Side-chain choices for a minibinder against Cas2

A surface that mixes aromatic and aliphatic groups with lysines and glutamates poses an awkward problem: a binder has to cover the greasy parts without stripping water from polar groups that get no partner in return. This site, built from strands and the neighbouring helices and loops, belongs to the CRISPR-associated endoribonuclease Cas2 from Epsilonproteobacteria.

Target sequence: MKLHDYIICYDISDKKRLVKISKLLEKTAARIQYSIYFYPKVAKECIDDLVEKLNKLINQEEDDIRIYKIDIKNSIHLKSGIDLQNPFVI

Starting minibinder, 67 residues: PNVFNMSDKEFISYMKDVLNSMIKRGLKGTEDYKDLLDIYEEYLKAPPHIKRAYMVSFVPALELLQQ

Predicted starting complex, target first:
């Protein structure tokens, strides 16, 4: 079984489409920055389904959605502020 | 939201049950077992909003592993 971590980055010009896209993403992923969602431990079937749903919502000429497979274990997260679950605080 | 009506403790128990099922089936040495154990440990450390993403995205894979 192959599971992958993704980040989903978007730039959606229409506010109505933006609301629909963000609502879809909030059902399946976690917002980590303004226009970036984290979609952890995803099977191919699940990511393909999300892509299909996103394609139905975007304007192919105006919108930009990028989905990157990431290696979360080897990624760096610099954190400002207090995190109750992470004792390393700046 | 209420995509899946399962508490944090219930999801932890579910992942543990799948891990134990895999051991009983002789799958402890497999890549799938190692992946699930790793995800389980990541889940325990994750903040609440990240935990929810794990629940929603990983349930289909857990159902396959439970077989």
């Amino acid at each position: 079984m192959k599971l992958h971590d993704y980040i989903i980055c978007y730039d959606i010009s229409d506010k109505k489409r933006l609301v629909k896209i963000s609502k879809l993403l909030e059902k399946t992923a976690a917002r980590i920055q303004y226009s970036i969602y984290f979609y952890p431990k995803v099977a191919k079937e699940c990511i393909d389904d999300l892509v299909e749903k996103l394609n139905k919502l975007i304007n192919q000429e105006e919108d930009d959605i990028r989905i990157y497979k990431i290696d979360i274990k080897n990624s760096i997260h610099l954190k400002s502020g207090i995190d109750l679950q992470n004792p390393f605080v700046i | 939201p209420n995509v899946f009506n399962m508490s944090d403790k219930e999801f932890i128990s579910y992942m543990k049950d799948v891990l134990n099922s895999m051991i009983k089936r002789g799958l402890k040495g497999t890549e799938d077992y190692k992946d699930l154990l790793d995800i389980y440990e990541e889940y325990l450390k994750a903040p609440p909003h990240i935990k929810r993403a794990y629940m929603v995205s990983f349930v289909p894979a857990l159902e396959l592993l439970q077989q």

All structures and outcomes here were computed, so they describe predicted interface quality and were not checked by experiment. Each variant was made from the running best and compared with it. The starting design could not be placed reliably on the target.

1. H49K, in the binder's third helix, was inferior to the starting design by the score. Neither the histidine nor the lysine version had a dependable placement, so contacts could not explain the difference.

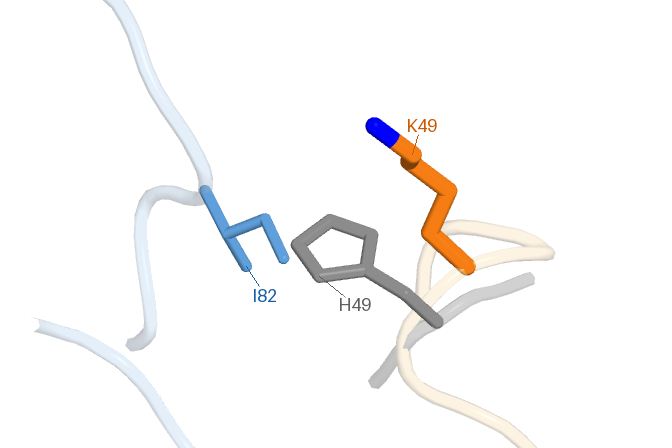
H49K near target I82, with the old binder laid onto the new pose, the old side chain in gray, the new one in orange and the target residue in blue. Here and below, any dashes link polar atoms that lie close in one sampled model; some don't hold up in repeat predictions, and the text doesn't count them.

2. E10D and F11R, made together in the first helix, were superior by the score and were carried forward. The binder now had a credible placement, although neither new residue kept a steady contact with the target. Shortening an acid and replacing an aromatic ring with a cation may have acted through the binder's own fold or charge, but neither substitution was tested alone.

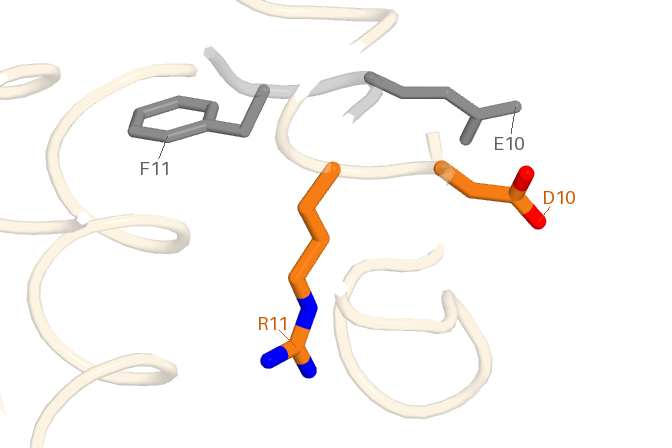
E10D and F11R, with no target residue close enough to be drawn.

3. Combining D35Y in the second helix with Y54I in the third gave a far inferior variant by the score. In the running best, binder D35 lay against target L3, and binder Y54 against target F38, P40 and K41. The variant had no reliable placement. Added bulk at 35 or the missing ring at 54 could have been responsible.

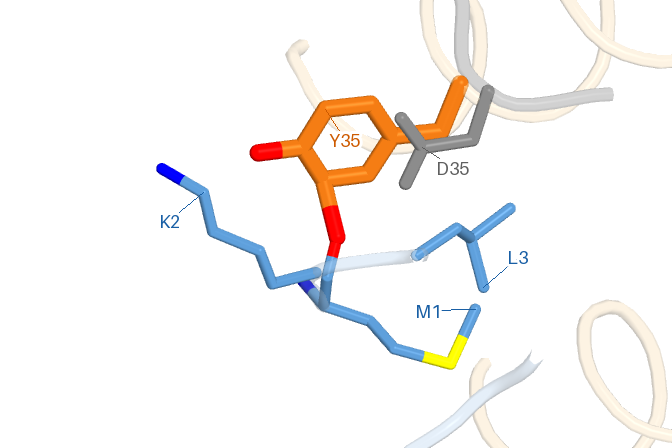
D35Y beside target M1, K2 and L3.

4. A61S, in the third helix, proved inferior by the score. The alanine had only grazed target M1, yet with serine the binder's placement became uncertain. Serine is more polar and less helix-friendly, and either property may have mattered.

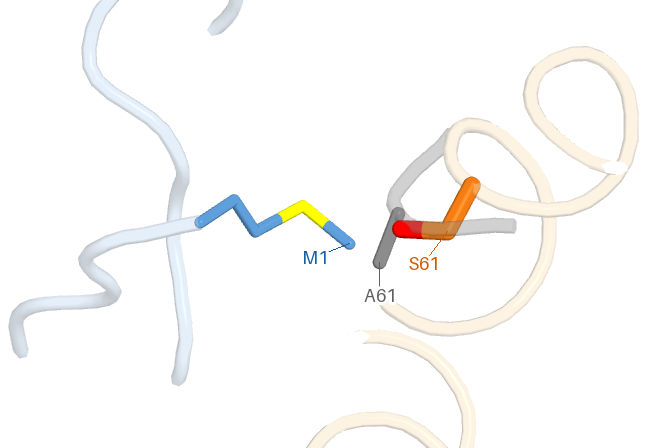
A61S next to target M1.

5. By the score, D35P was superior, and it joined the running best. Both aspartate and proline rested on target L3, so the partner was unchanged. An uncharged ring plausibly suited that leucine better than a carboxylate did, though proline could also have adjusted the shape of the second helix.

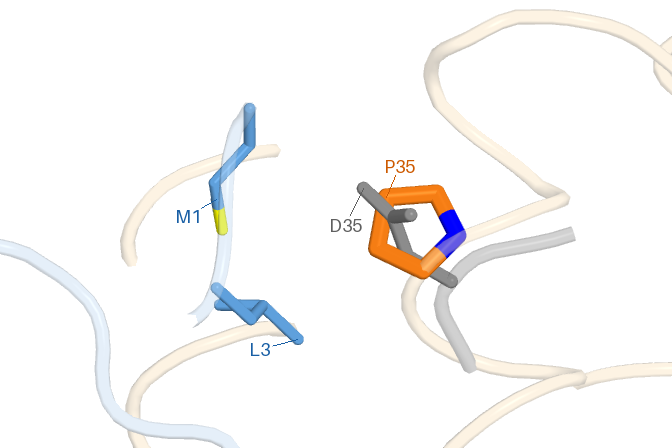
D35P with target M1 and L3.

6. The third-helix pair A61L and L65A came out far inferior by the score. Binder L65 had leaned on target M1, with binder A61 just reaching the same methionine. Exchanging the large and small side chains left no trustworthy model of the complex, perhaps through crowding at 61, lost packing at 65, or both.

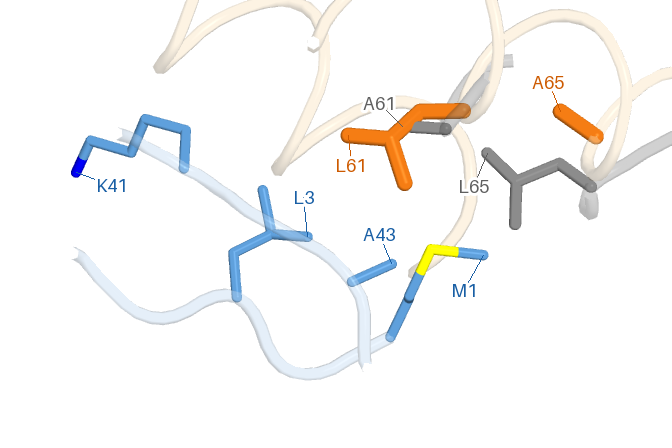
A61L and L65A with target M1, L3, K41 and A43.

7. With I39Y in the second helix, the design was far inferior by the score. The isoleucine had fitted against target L3 and K41, whereas the tyrosine variant could not be positioned with confidence. A long, rigid phenol was probably a poor match for the space that a compact aliphatic group had filled.

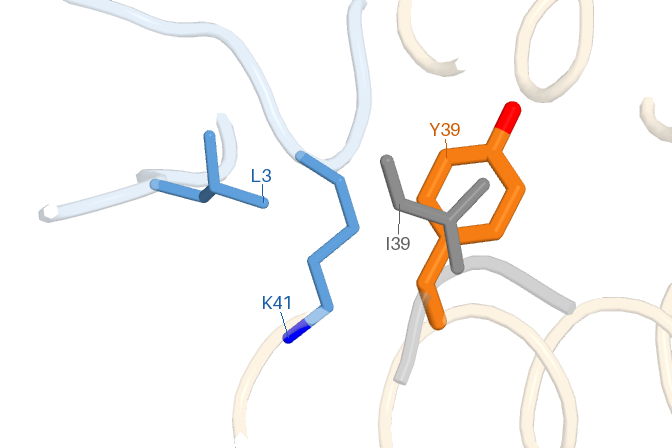
I39Y alongside target L3 and K41.

8. Y54F, which removed only a hydroxyl, was inferior by the score. Phenylalanine kept the contacts with target P40 and K41 but lost target F38, and binder S57 no longer rested on target K41. The hydroxyl seemed to help seat the ring, although no hydrogen bond from it to the target was identified.

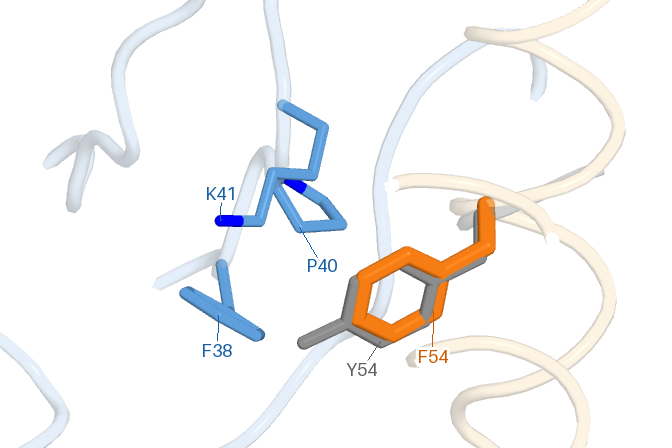
Y54F with target F38, P40 and K41.

9. P47S, in a binder loop, left the score essentially level and was not kept. Proline had brushed target Q85, while serine formed a hydrogen bond to the backbone of target D83. That bond may have done little more than replace one with water.

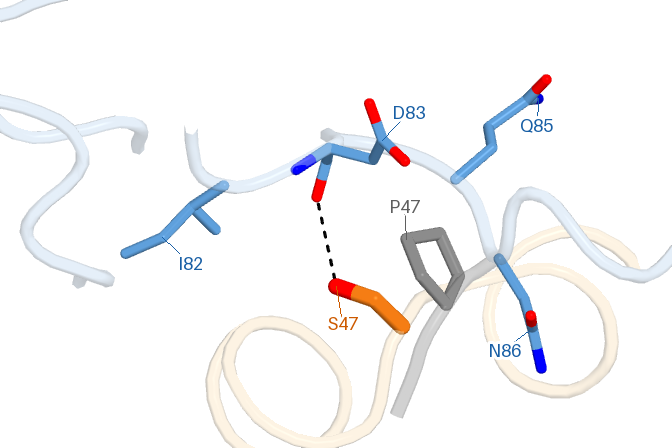
P47S near target I82, D83, Q85 and N86.

10. F4Y, in the binder's N-terminal loop, was comparable to the running best by the score, so phenylalanine stayed. Packing against target K27 gave way to a glancing contact with target E26, suggesting that little depended on exactly how this ring sat.

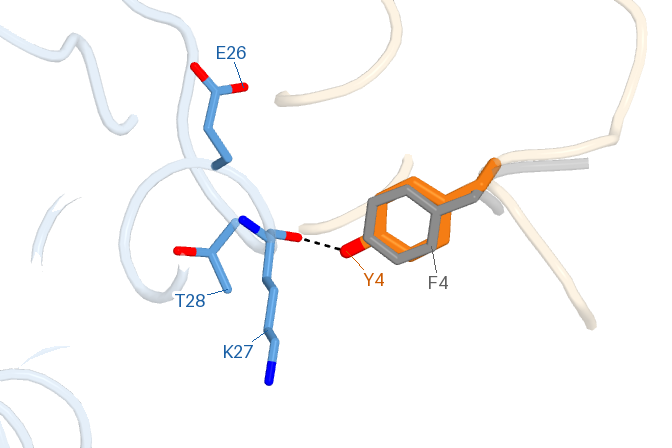
F4Y with target E26, K27 and T28.

11. P60Q, in the third helix, was far superior by the score and became part of the running best. Proline had sat against target C46. Glutamine preserved that contact and added a hydrogen bond to target Y39. The gain plausibly came from the amide reaching a polar partner, and restoring a backbone NH within the helix may also have helped.

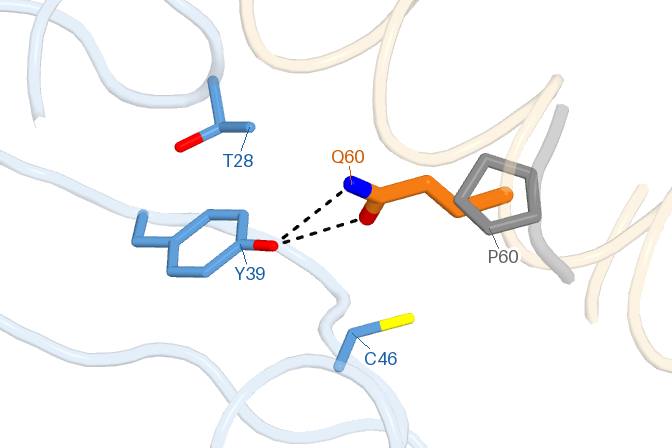
P60Q among target T28, Y39 and C46.

12. Two lysines in the third helix, A53K and L64K, made the design far inferior by the score. Binder A53 had nestled against target A29 and P40, and binder L64 against target M1 and E45. No dependable placement remained, despite the possibility of pairing a lysine with that glutamate. A long, charged side chain may not have fitted at 53, but its effect could not be separated from the loss of the leucine.

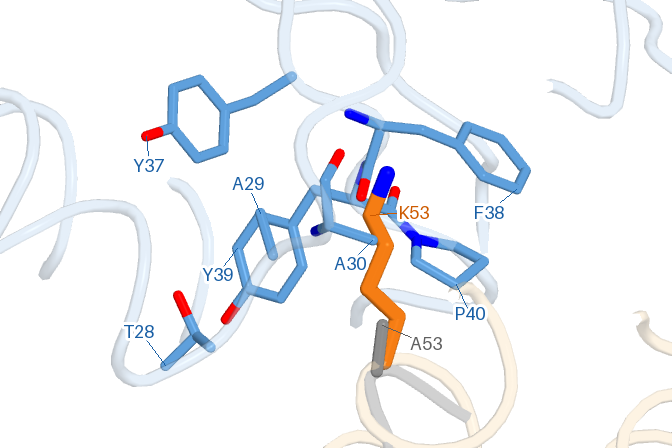
A53K, with the variant laid onto the earlier design's pose, near target A29, F38, Y39 and P40.

13. Y54M together with L64Y was far inferior by the score. Methionine at 54 still met target P40 and K41 but missed F38, while tyrosine at 64 kept the leucine's target partners, M1 and E45. The lost aromatic contact was a likely contributor, though the larger residue at 64 could have carried its own cost.

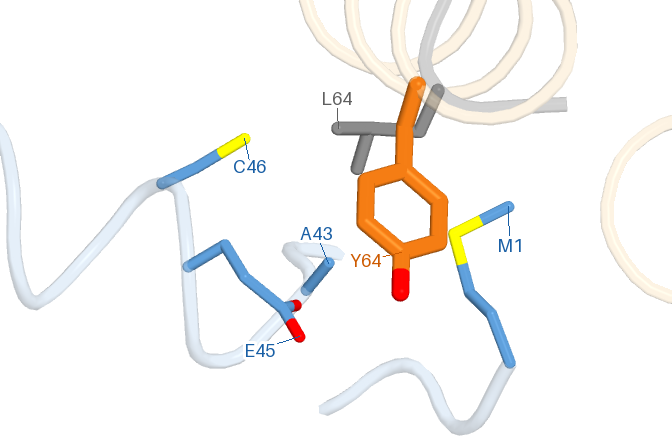
L64Y with target M1, A43, E45 and C46.

14. The Q60M variant was inferior by the score. Methionine touched both target Y39 and C46, but the hydrogen bond to Y39 was gone. Since the two side chains have similar reach and both suit a helix, this suggested that glutamine's amide contributed something beyond filling space or replacing proline.

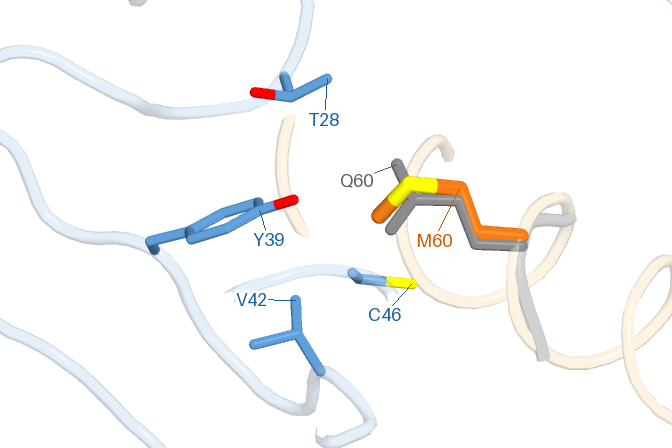
Q60M beside target T28, Y39, V42 and C46.

15. Enlarging the ring with Y54W gave a far inferior result by the score. Tryptophan retained the tyrosine's contacts with target F38, P40 and K41, and the losses appeared in the second helix: binder P35 came away from target M1 and L3, and binder D38 stopped packing against target K41. The bigger ring apparently held its own place at the expense of the neighbouring helix.

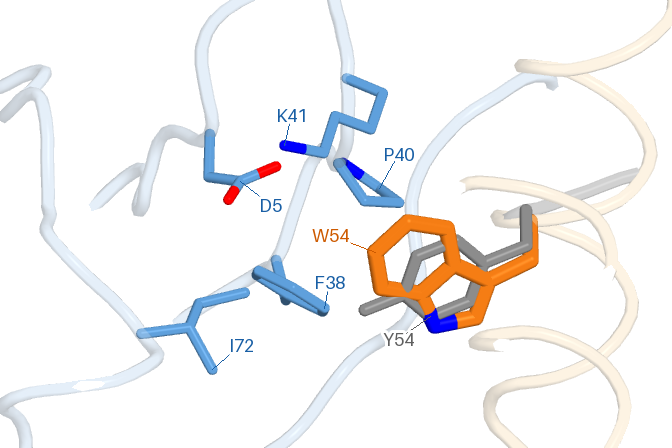
Y54W with target D5, F38, P40, K41 and I72.

16. Y54L and S57V, both in the third helix, were together far inferior by the score. Leucine kept target P40 and K41 but did not reach F38. Binder S57 had hydrogen-bonded to the backbone of target P40 and lain against target K41, whereas valine, with no hydroxyl, only packed against target Y39 and K41. Either loss could have driven the decline.

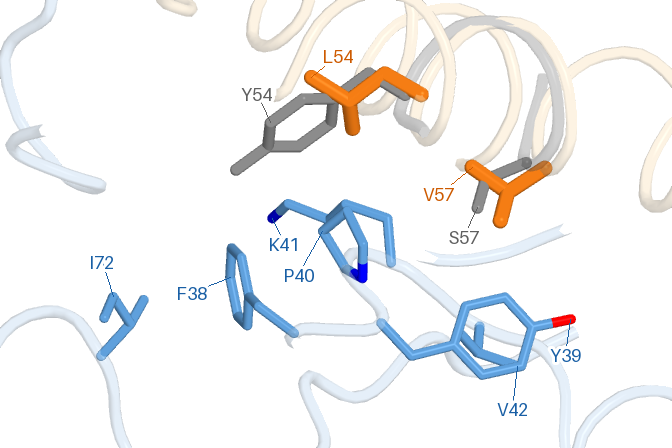
S57V and Y54L near target F38, Y39, P40 and K41.

The best design overall was variant 11, carrying E10D, F11R, D35P and P60Q. It was far superior to the start by the score, and its interface was predicted with confidence.

Final sequence: PNVFNMSDKDRISYMKDVLNSMIKRGLKGTEDYKPLLDIYEEYLKAPPHIKRAYMVSFVQALELLQQ

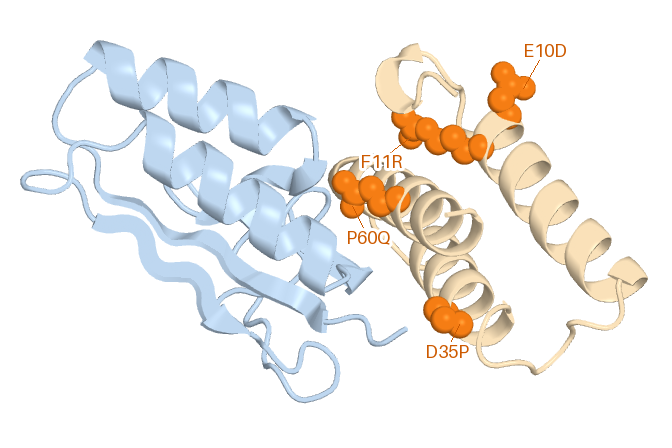
The whole final complex, with the target in pale blue, the binder in pale orange and the side chains that differ from the start as orange spheres.

The predictions favored a binder whose third helix lay across target F38 to K41. At binder position 54 they preferred tyrosine: smaller replacements that could be placed lost target F38, and tryptophan cost contacts elsewhere. At 60 they preferred glutamine, which hydrogen-bonded to target Y39 while touching target C46. The best model also had a serine at 57 bonded to the target backbone, small alanines at 53 and 61, and leucines at 64 and 65 against target M1, although of these only 61 was varied alone.

On the second helix, the favored arrangement was compact nonpolar residues at 35 and 39 against target L3, with binder D38, never varied, forming a salt bridge to target K41. Binder D10 and R11 were favored as a pair despite lacking steady target contacts. The predictions argued against extra bulk at 39 or 54, serine at 61, lysines at 53 and 64 together, and trading the amide at 60 for packing alone, while a new hydrogen bond from the loop at 47 brought no clear benefit.